Target, an HTH Mu-type domain-containing protein from Enterobacterales: MNKEWYSAKELVGIGGFPSTPQAINQRAKSEGWRRQRRSGVQGKAVEYHISSFPQEVVDELLARDEQAQYLISSSQPEKVWYSILLQMSEEERQKVTSLILRIGINEFLRRLGD

Starting design, an 89-residue minibinder: LSRIMRRMERALERMTLAEKQSYVNLAPRVLRLLWNPELTLDEIERRIEELMEDFARRNPSPAAREMLEIASRMAQMLFDIVARERAAQ

Predicted structure:
């Protein structure tokens, strides 16, 4: 596993974690989680190290990562595309889907019509 | 009908897991550039080219290059749609 640092948004609802980023940040403060700051396009975000998380959260994070790797390892183009979509928000997925349909719904139907 | 799908499948079979992950990571970055309303079309095109070149540099295998060629063709098709949409507004 290569990913060790997680934002509050990435932790929402994982295992027994709270359903809001604010509650995760408050829990991180009260429990003294190992943290760092990163600059990014989405603004500066505080990230927490996986070593701070309960085991059920760690197990769930690793399971999700393995699922993504399983999809990629299949070598099937449709599963690779699904893996890409899973990295996107619902709004982003809707935008991407709309663009792809406008490119060539006939092209997609041709491929599906095998 | 399935010619492009078979090309993709054959290339994916020859790529390492690291190369496939790099490809999966590239796609959302390209798509997000296409939908960024604060960038001009010229800036979008320039930044997409930079992402494609960076991928090619880090993933030099023939299979990865074939997948990149396909991604570049799709990105161009999407760019043309976005450009027409902005012109119609």

The site is a largely helical surface in the target's C-terminal half. Binder helix 1 lies against target Pro77, helix 2 runs from target Ile72 past Ile84 to Leu99, and helix 4 meets target Leu99, Arg102 and Ile103. All structures and outcomes are computed, and none is confirmed by experiment. Each step makes one substitution in the template, the best binder so far.

The first step, K20Y, replaces a helix 2 lysine that rests on target Ile72. All told, the variant is predicted to bind more weakly and is set aside. No reliable pose emerges for it, so contacts cannot explain the loss.

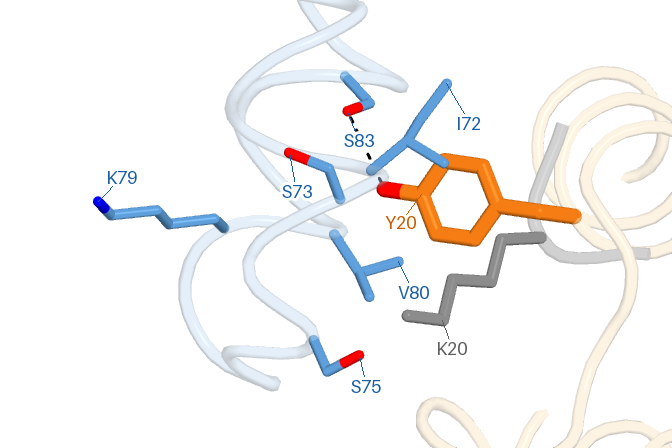
K20Y, with the old side chain in gray, the new one in orange, and target residues including Ile72, Ser73 and Val80 in blue. Only one of the repeated predictions is pictured each time, with dashes for its possible hydrogen bonds; some don't hold up in repeat predictions, and the text doesn't count them.

S2N alters a loop serine with no stable target contact. The substitution is neutral with respect to predicted affinity. Asn2 likewise finds no lasting partner, and the template keeps serine.

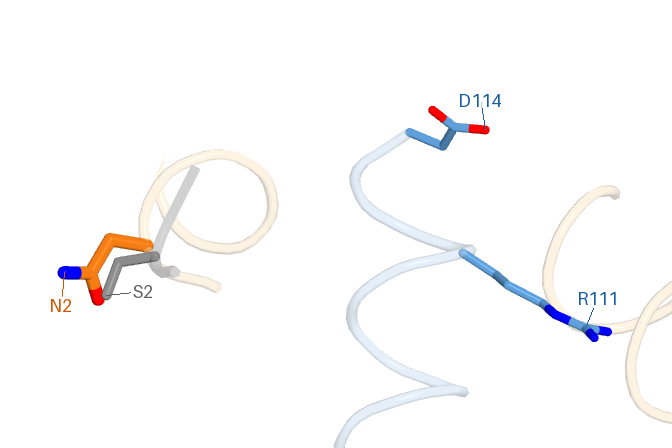
S2N, shown with target Arg111 and Asp114.

N25Q lengthens a helix 2 side chain that grazes target Gln87. Computed affinity is similar to the template's. Gln25 makes the same marginal contact and is not retained.

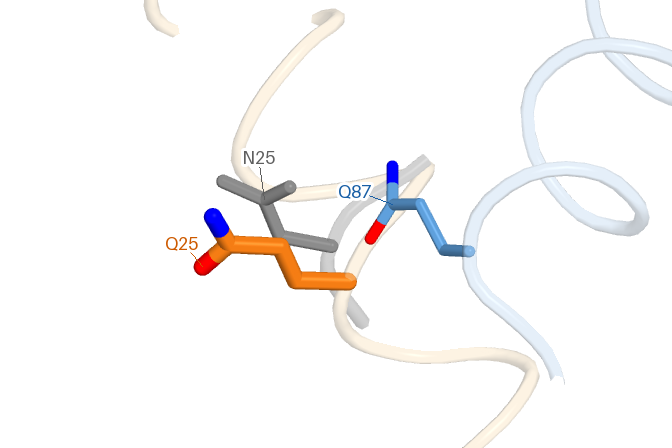
N25Q beside target Gln87.

M77I changes a helix 4 methionine that only brushes target Ile103. With M77I, the modelled binder grips the target about the same, so methionine stays. Ile77 settles against target Phe108, Arg111 and Leu112, but these added contacts bring no evident gain.

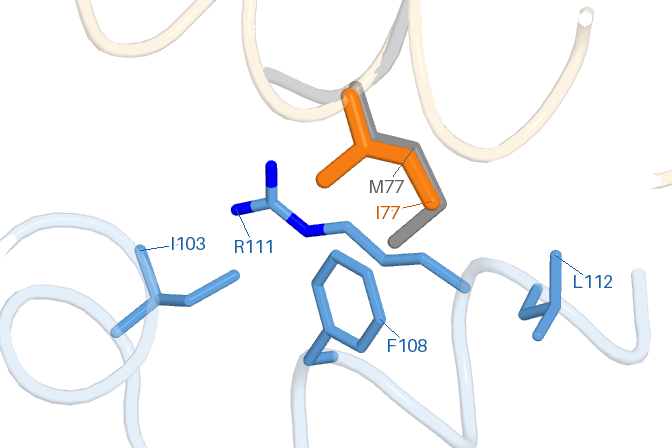
M77I with target Ile103, Phe108, Arg111 and Leu112, the old binder superimposed on the new pose.

W35I replaces a helix 2 tryptophan lying on target Lys95 and Leu99. The variant is predicted to bind more strongly and becomes the template. Ile35 contacts target Glu92, Lys95 and Val96, while binder Val82 now reaches target Leu99. Binder Arg32 also packs against target Glu92, and the backbone of binder Val24 gains a hydrogen bond to target Gln87. The smaller hydrophobic side chain may let the helices seat more closely.

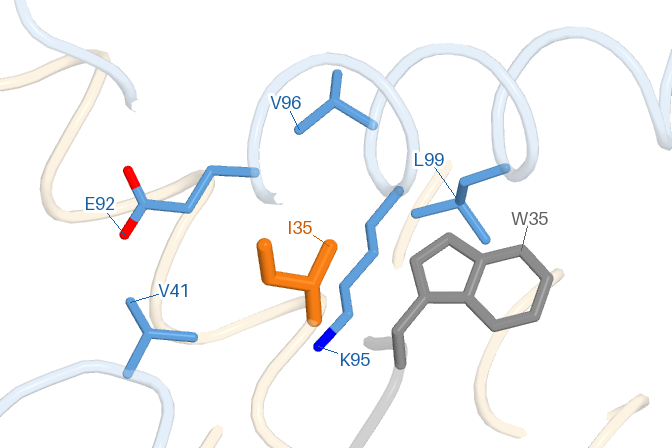
W35I among target Glu92, Lys95, Val96 and Leu99.

P28K exchanges a helix 2 proline that sits against target Ile84, Gln87 and Met88. The substitution leaves predicted affinity essentially unchanged and is not kept. Lys28 touches target Gln87 and hydrogen bonds to it, but binder Val24 and Arg32 lose their own bonds to that residue, so gains and losses plausibly cancel.

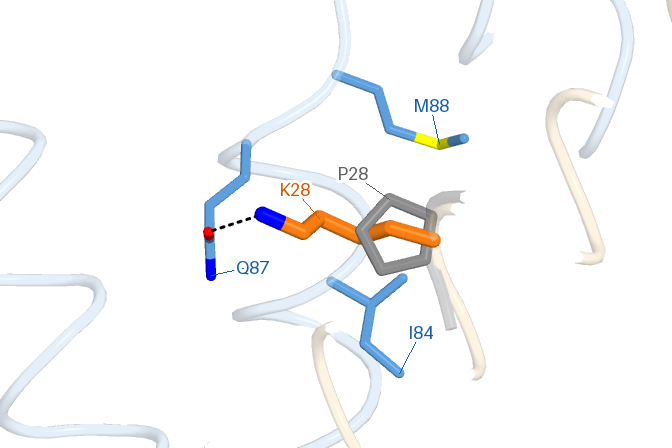
P28K with target Ile84, Gln87 and Met88.

L1V shortens the binder's N-terminal leucine, which touches target Leu109 in this template. Expected affinity is comparable, and leucine remains. Val1 has no persistent contact, suggesting that the terminal interaction contributes little.

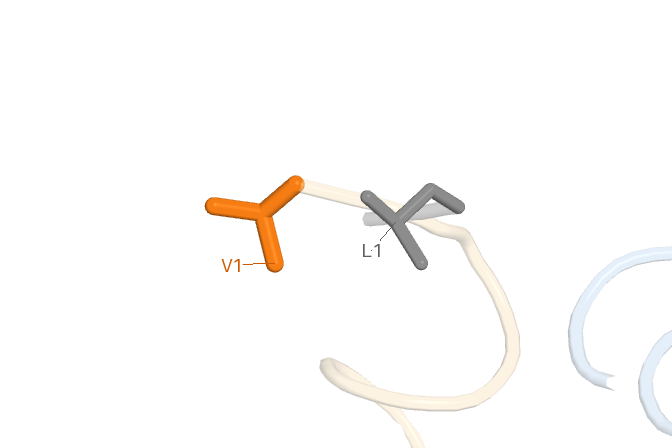
L1V, with the old binder overlaid on the new pose and no target residue near enough to draw.

M77V acts on the helix 4 methionine, which in the W35I template lies against target Phe108, Arg111 and Leu112. With M77V, the binder is predicted to grip the target better, and the template becomes W35I/M77V. Val77 has the same partners, so their identity does not explain the gain. A compact nonpolar group may fit this patch while giving up less freedom than flexible methionine. The neutral isoleucine result could reflect either its extra carbon or the earlier template.

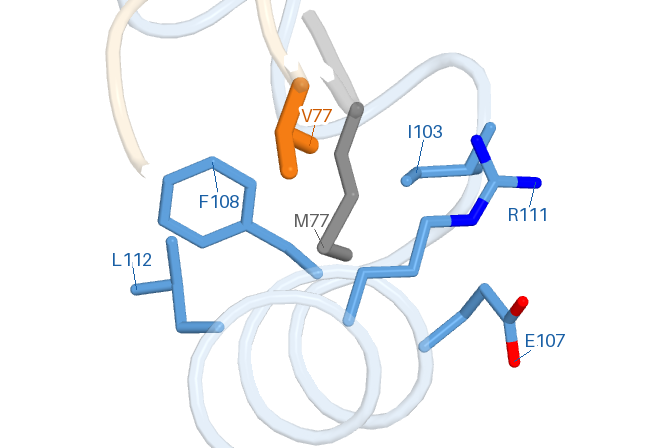
M77V facing target Phe108, Arg111 and Leu112.

E13P replaces a helix 1 glutamate in glancing contact with target Ser75. Overall, the variant binds no differently in the prediction and is not carried forward. Pro13 rests on target Ser75, and binder Lys20 gains a hydrogen bond to that serine. Binder Tyr23 and Leu31, however, lose contact with target Ile84 and Trp81, respectively, which may offset the additions.

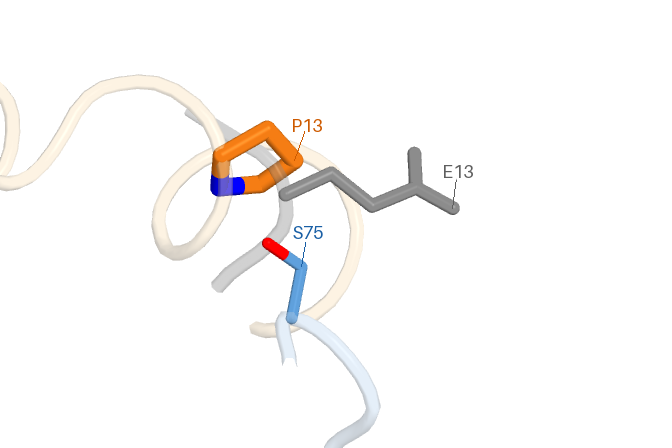
E13P next to target Ser75.

Y23I removes a helix 2 aromatic ring that covers target Val80 and Ile84. The substitution is computed to be neutral, and tyrosine stays. Ile23 makes no stable contact, and binder Pro28 also leaves target Ile84, so this packing appears dispensable.

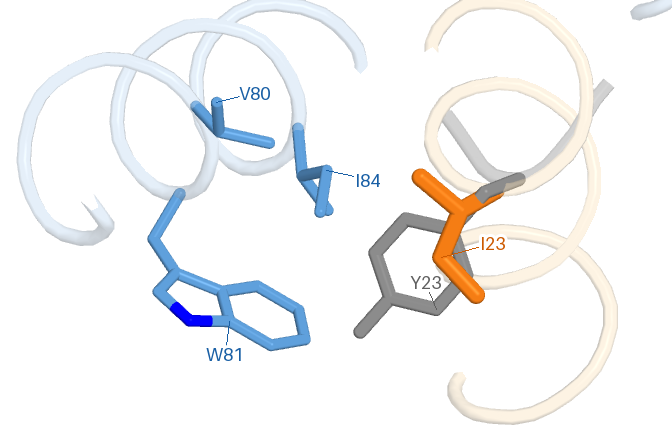
Y23I with target Val80, Trp81 and Ile84.

L1I changes the binder's first residue, which has no regular target partner in the current template. Predicted affinity is similar. Ile1 is equally unengaged, as might be expected at a chain end, and is not adopted.

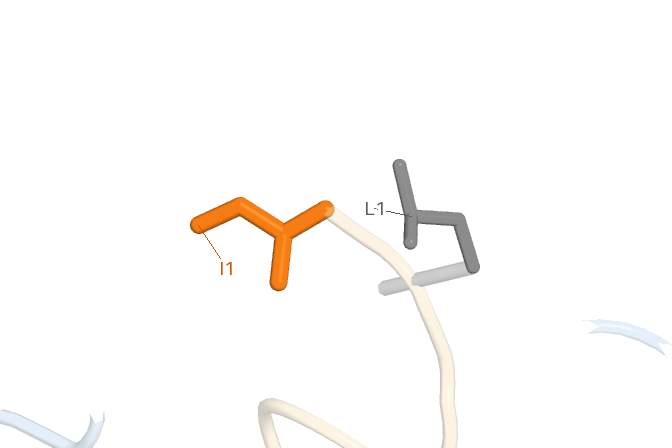
L1I, with the old binder laid onto the new pose and no target residue within drawing range.

V77Y puts an aromatic ring in place of the binder valine that contacts target Phe108, Arg111 and Leu112. With V77Y, the modelled grip is far worse, and valine is kept. Tyr77 merely skims target Ile103 and Glu107. Binder Arg73 loses both its packing against target Leu112 and its hydrogen bond to the backbone of target Arg111. The ring is probably too bulky for the space valine occupies.

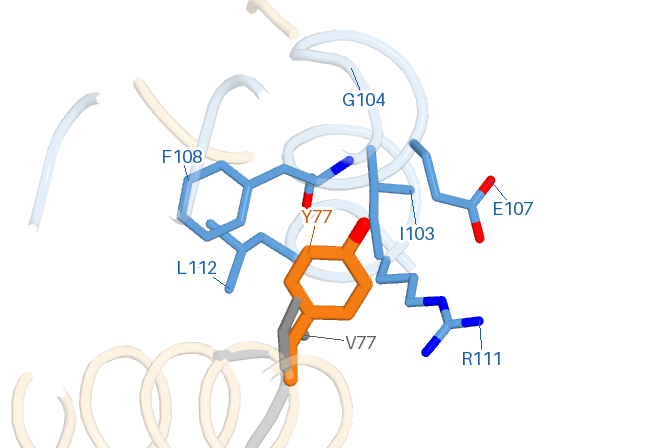
V77Y amid target Ile103, Glu107, Phe108, Arg111 and Leu112.

I81E introduces a charge at a helix 4 isoleucine that lies against target Leu99, Arg102 and Ile103. All told, the variant is expected to bind more strongly, and the template becomes W35I/M77V/I81E. Glu81 still touches target Leu99 and Ile103 and forms a salt bridge with Arg102. Nearby, binder Met74 and Leu78 gain contacts with target Phe108 and Leu99, respectively. Glutamate likely suits this mixed surface because its methylene groups preserve packing while its carboxylate pairs with the arginine.

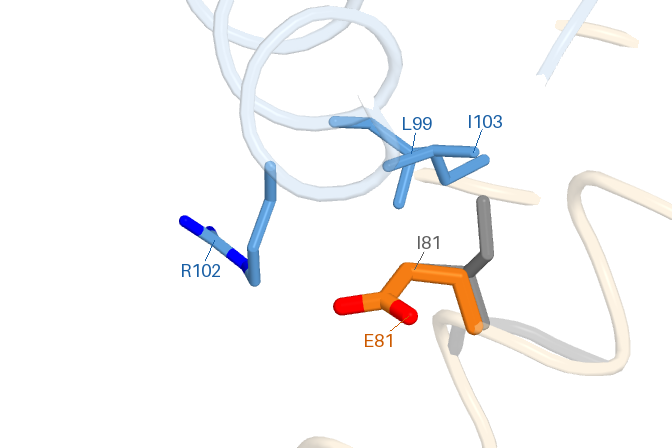
I81E with target Leu99, Arg102 and Ile103.

L31P replaces a helix 2 leucine nestled against target Met88 and Val96. The substitution sharply reduces predicted affinity and is dropped. Pro31 has the same partners, although binder Met74 loses target Phe108. Proline lacks the backbone NH used in helical hydrogen bonding, and a second one so near binder Pro28 may distort the helix.

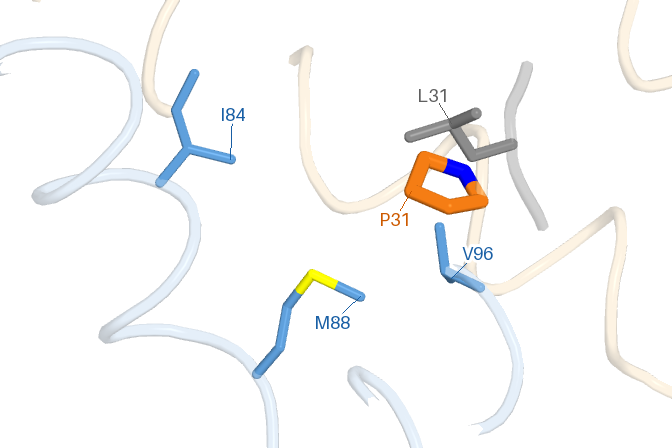
L31P near target Ile84, Met88 and Val96.

L12I changes the branching of a helix 1 leucine that meets target Ser75, Pro77 and Val80. Computed affinity is lower than the template's, so leucine stays. Ile12 retains these neighbours, but binder Ser2 and the backbones of binder Arg3 and Ile4 lose hydrogen bonds to target Asp114. Branching closer to the backbone may shift how helix 1 sits.

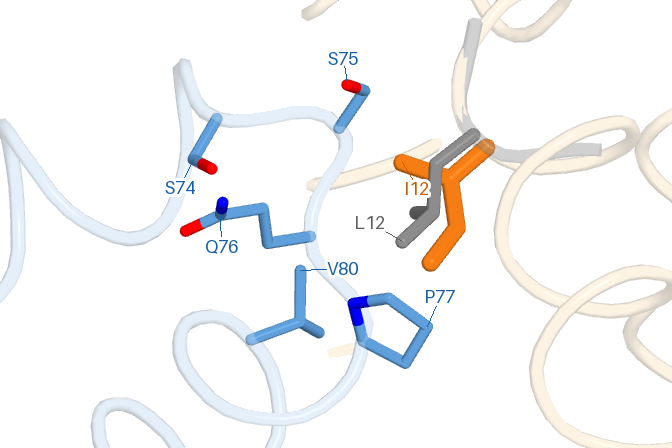
L12I with target Ser75, Pro77 and Val80.

E13Q removes the charge from the binder glutamate at the fringe of target Ser75. With E13Q, the predicted grip is about the same, and the template is unchanged. Gln13 remains peripheral, consistent with the tolerance of proline here.

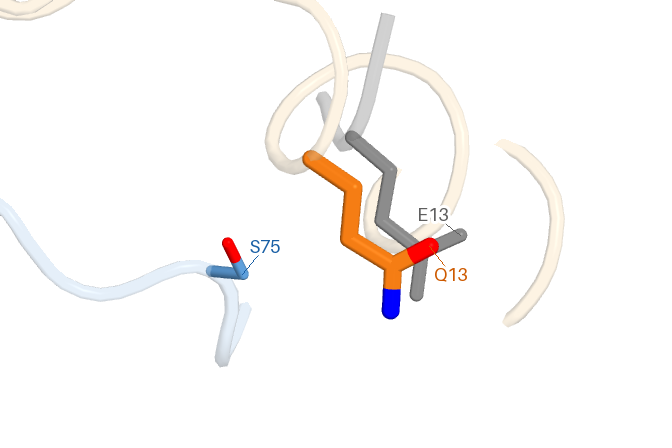
E13Q beside target Ser75.

Q21V replaces a helix 2 glutamine that lightly touches target Gln69 and Ile72. The variant is modelled to bind no differently and is not retained. Val21 only grazes target Ile72, probably burying too little surface to matter.

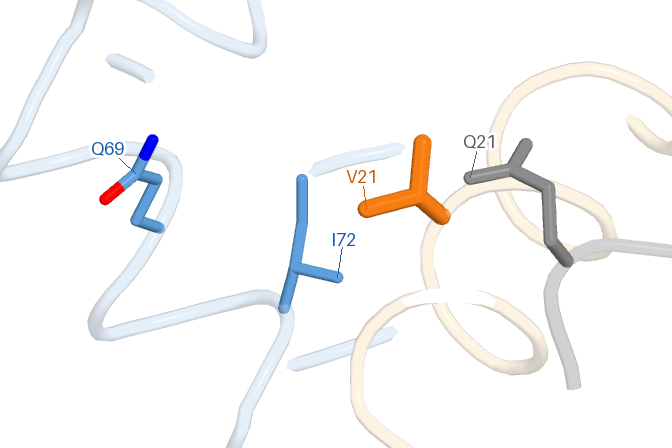
Q21V with target Gln69 and Ile72.

V77N places a polar amide where the binder valine now contacts target Phe108 and Arg111. The substitution reduces predicted affinity, and valine remains. Asn77 keeps both partners, but the binder's N-terminal hydrogen bonds to target Asp114 are lost. Small size alone seems insufficient, perhaps because an amide is costly to bury beside a phenyl ring.

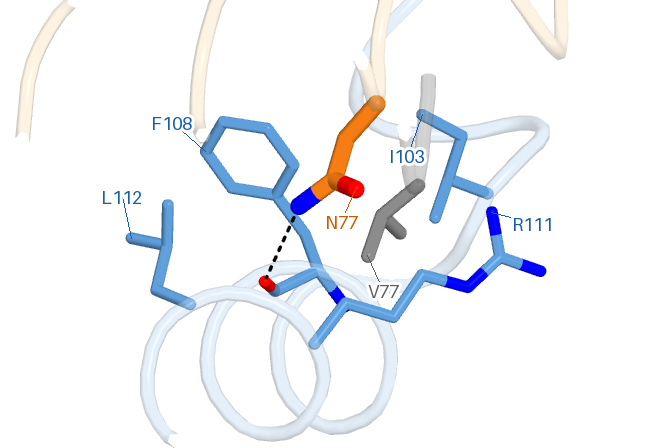
V77N among target Ile103, Phe108, Arg111 and Leu112.

The best design of the series is W35I/M77V/I81E, which has a confidently modelled interface and is predicted to bind far better than the starting design.

Its sequence: LSRIMRRMERALERMTLAEKQSYVNLAPRVLRLLINPELTLDEIERRIEELMEDFARRNPSPAAREMLEIASRMAQVLFDEVARERAAQ

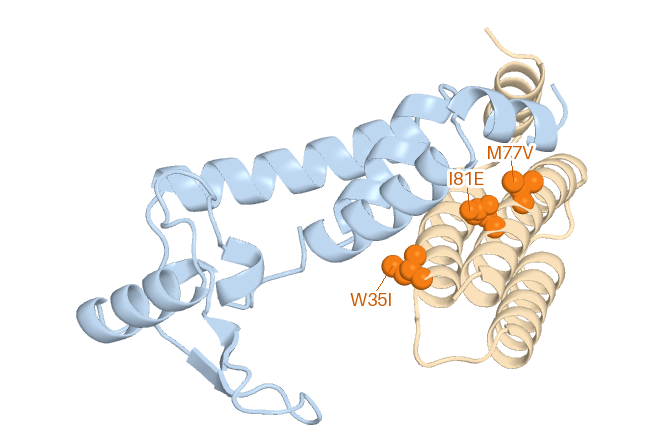
The whole final complex, with the target in pale blue, the binder in pale orange and the side chains that differ from the start as orange spheres.

For this target, the predictions favor a hydrophobic helical face bordered by complementary charges. On helix 1, binder Met5, Met8 and Leu12 gather around target Pro77, with leucine preferred to isoleucine at position 12, and the binder's N-terminus hydrogen bonds to target Asp114. On helix 2, they favor binder Lys20 by target Ile72, binder Leu31 against target Met88 and Val96, and isoleucine over tryptophan at position 35, while binder Arg32 pairs with target Glu92. On helix 4, they favor a small nonpolar valine at position 77 against target Phe108, and a glutamate at position 81 that joins binder Glu85 in pairing with target Arg102.

Binder positions 1, 2, 13, 21, 23, 25 and 28 tolerate the substitutions tried without predicted benefit. The predictions argue against tyrosine at position 20, isoleucine at 12 and asparagine at 77, and most strongly against proline at 31 and a bulky tyrosine at 77.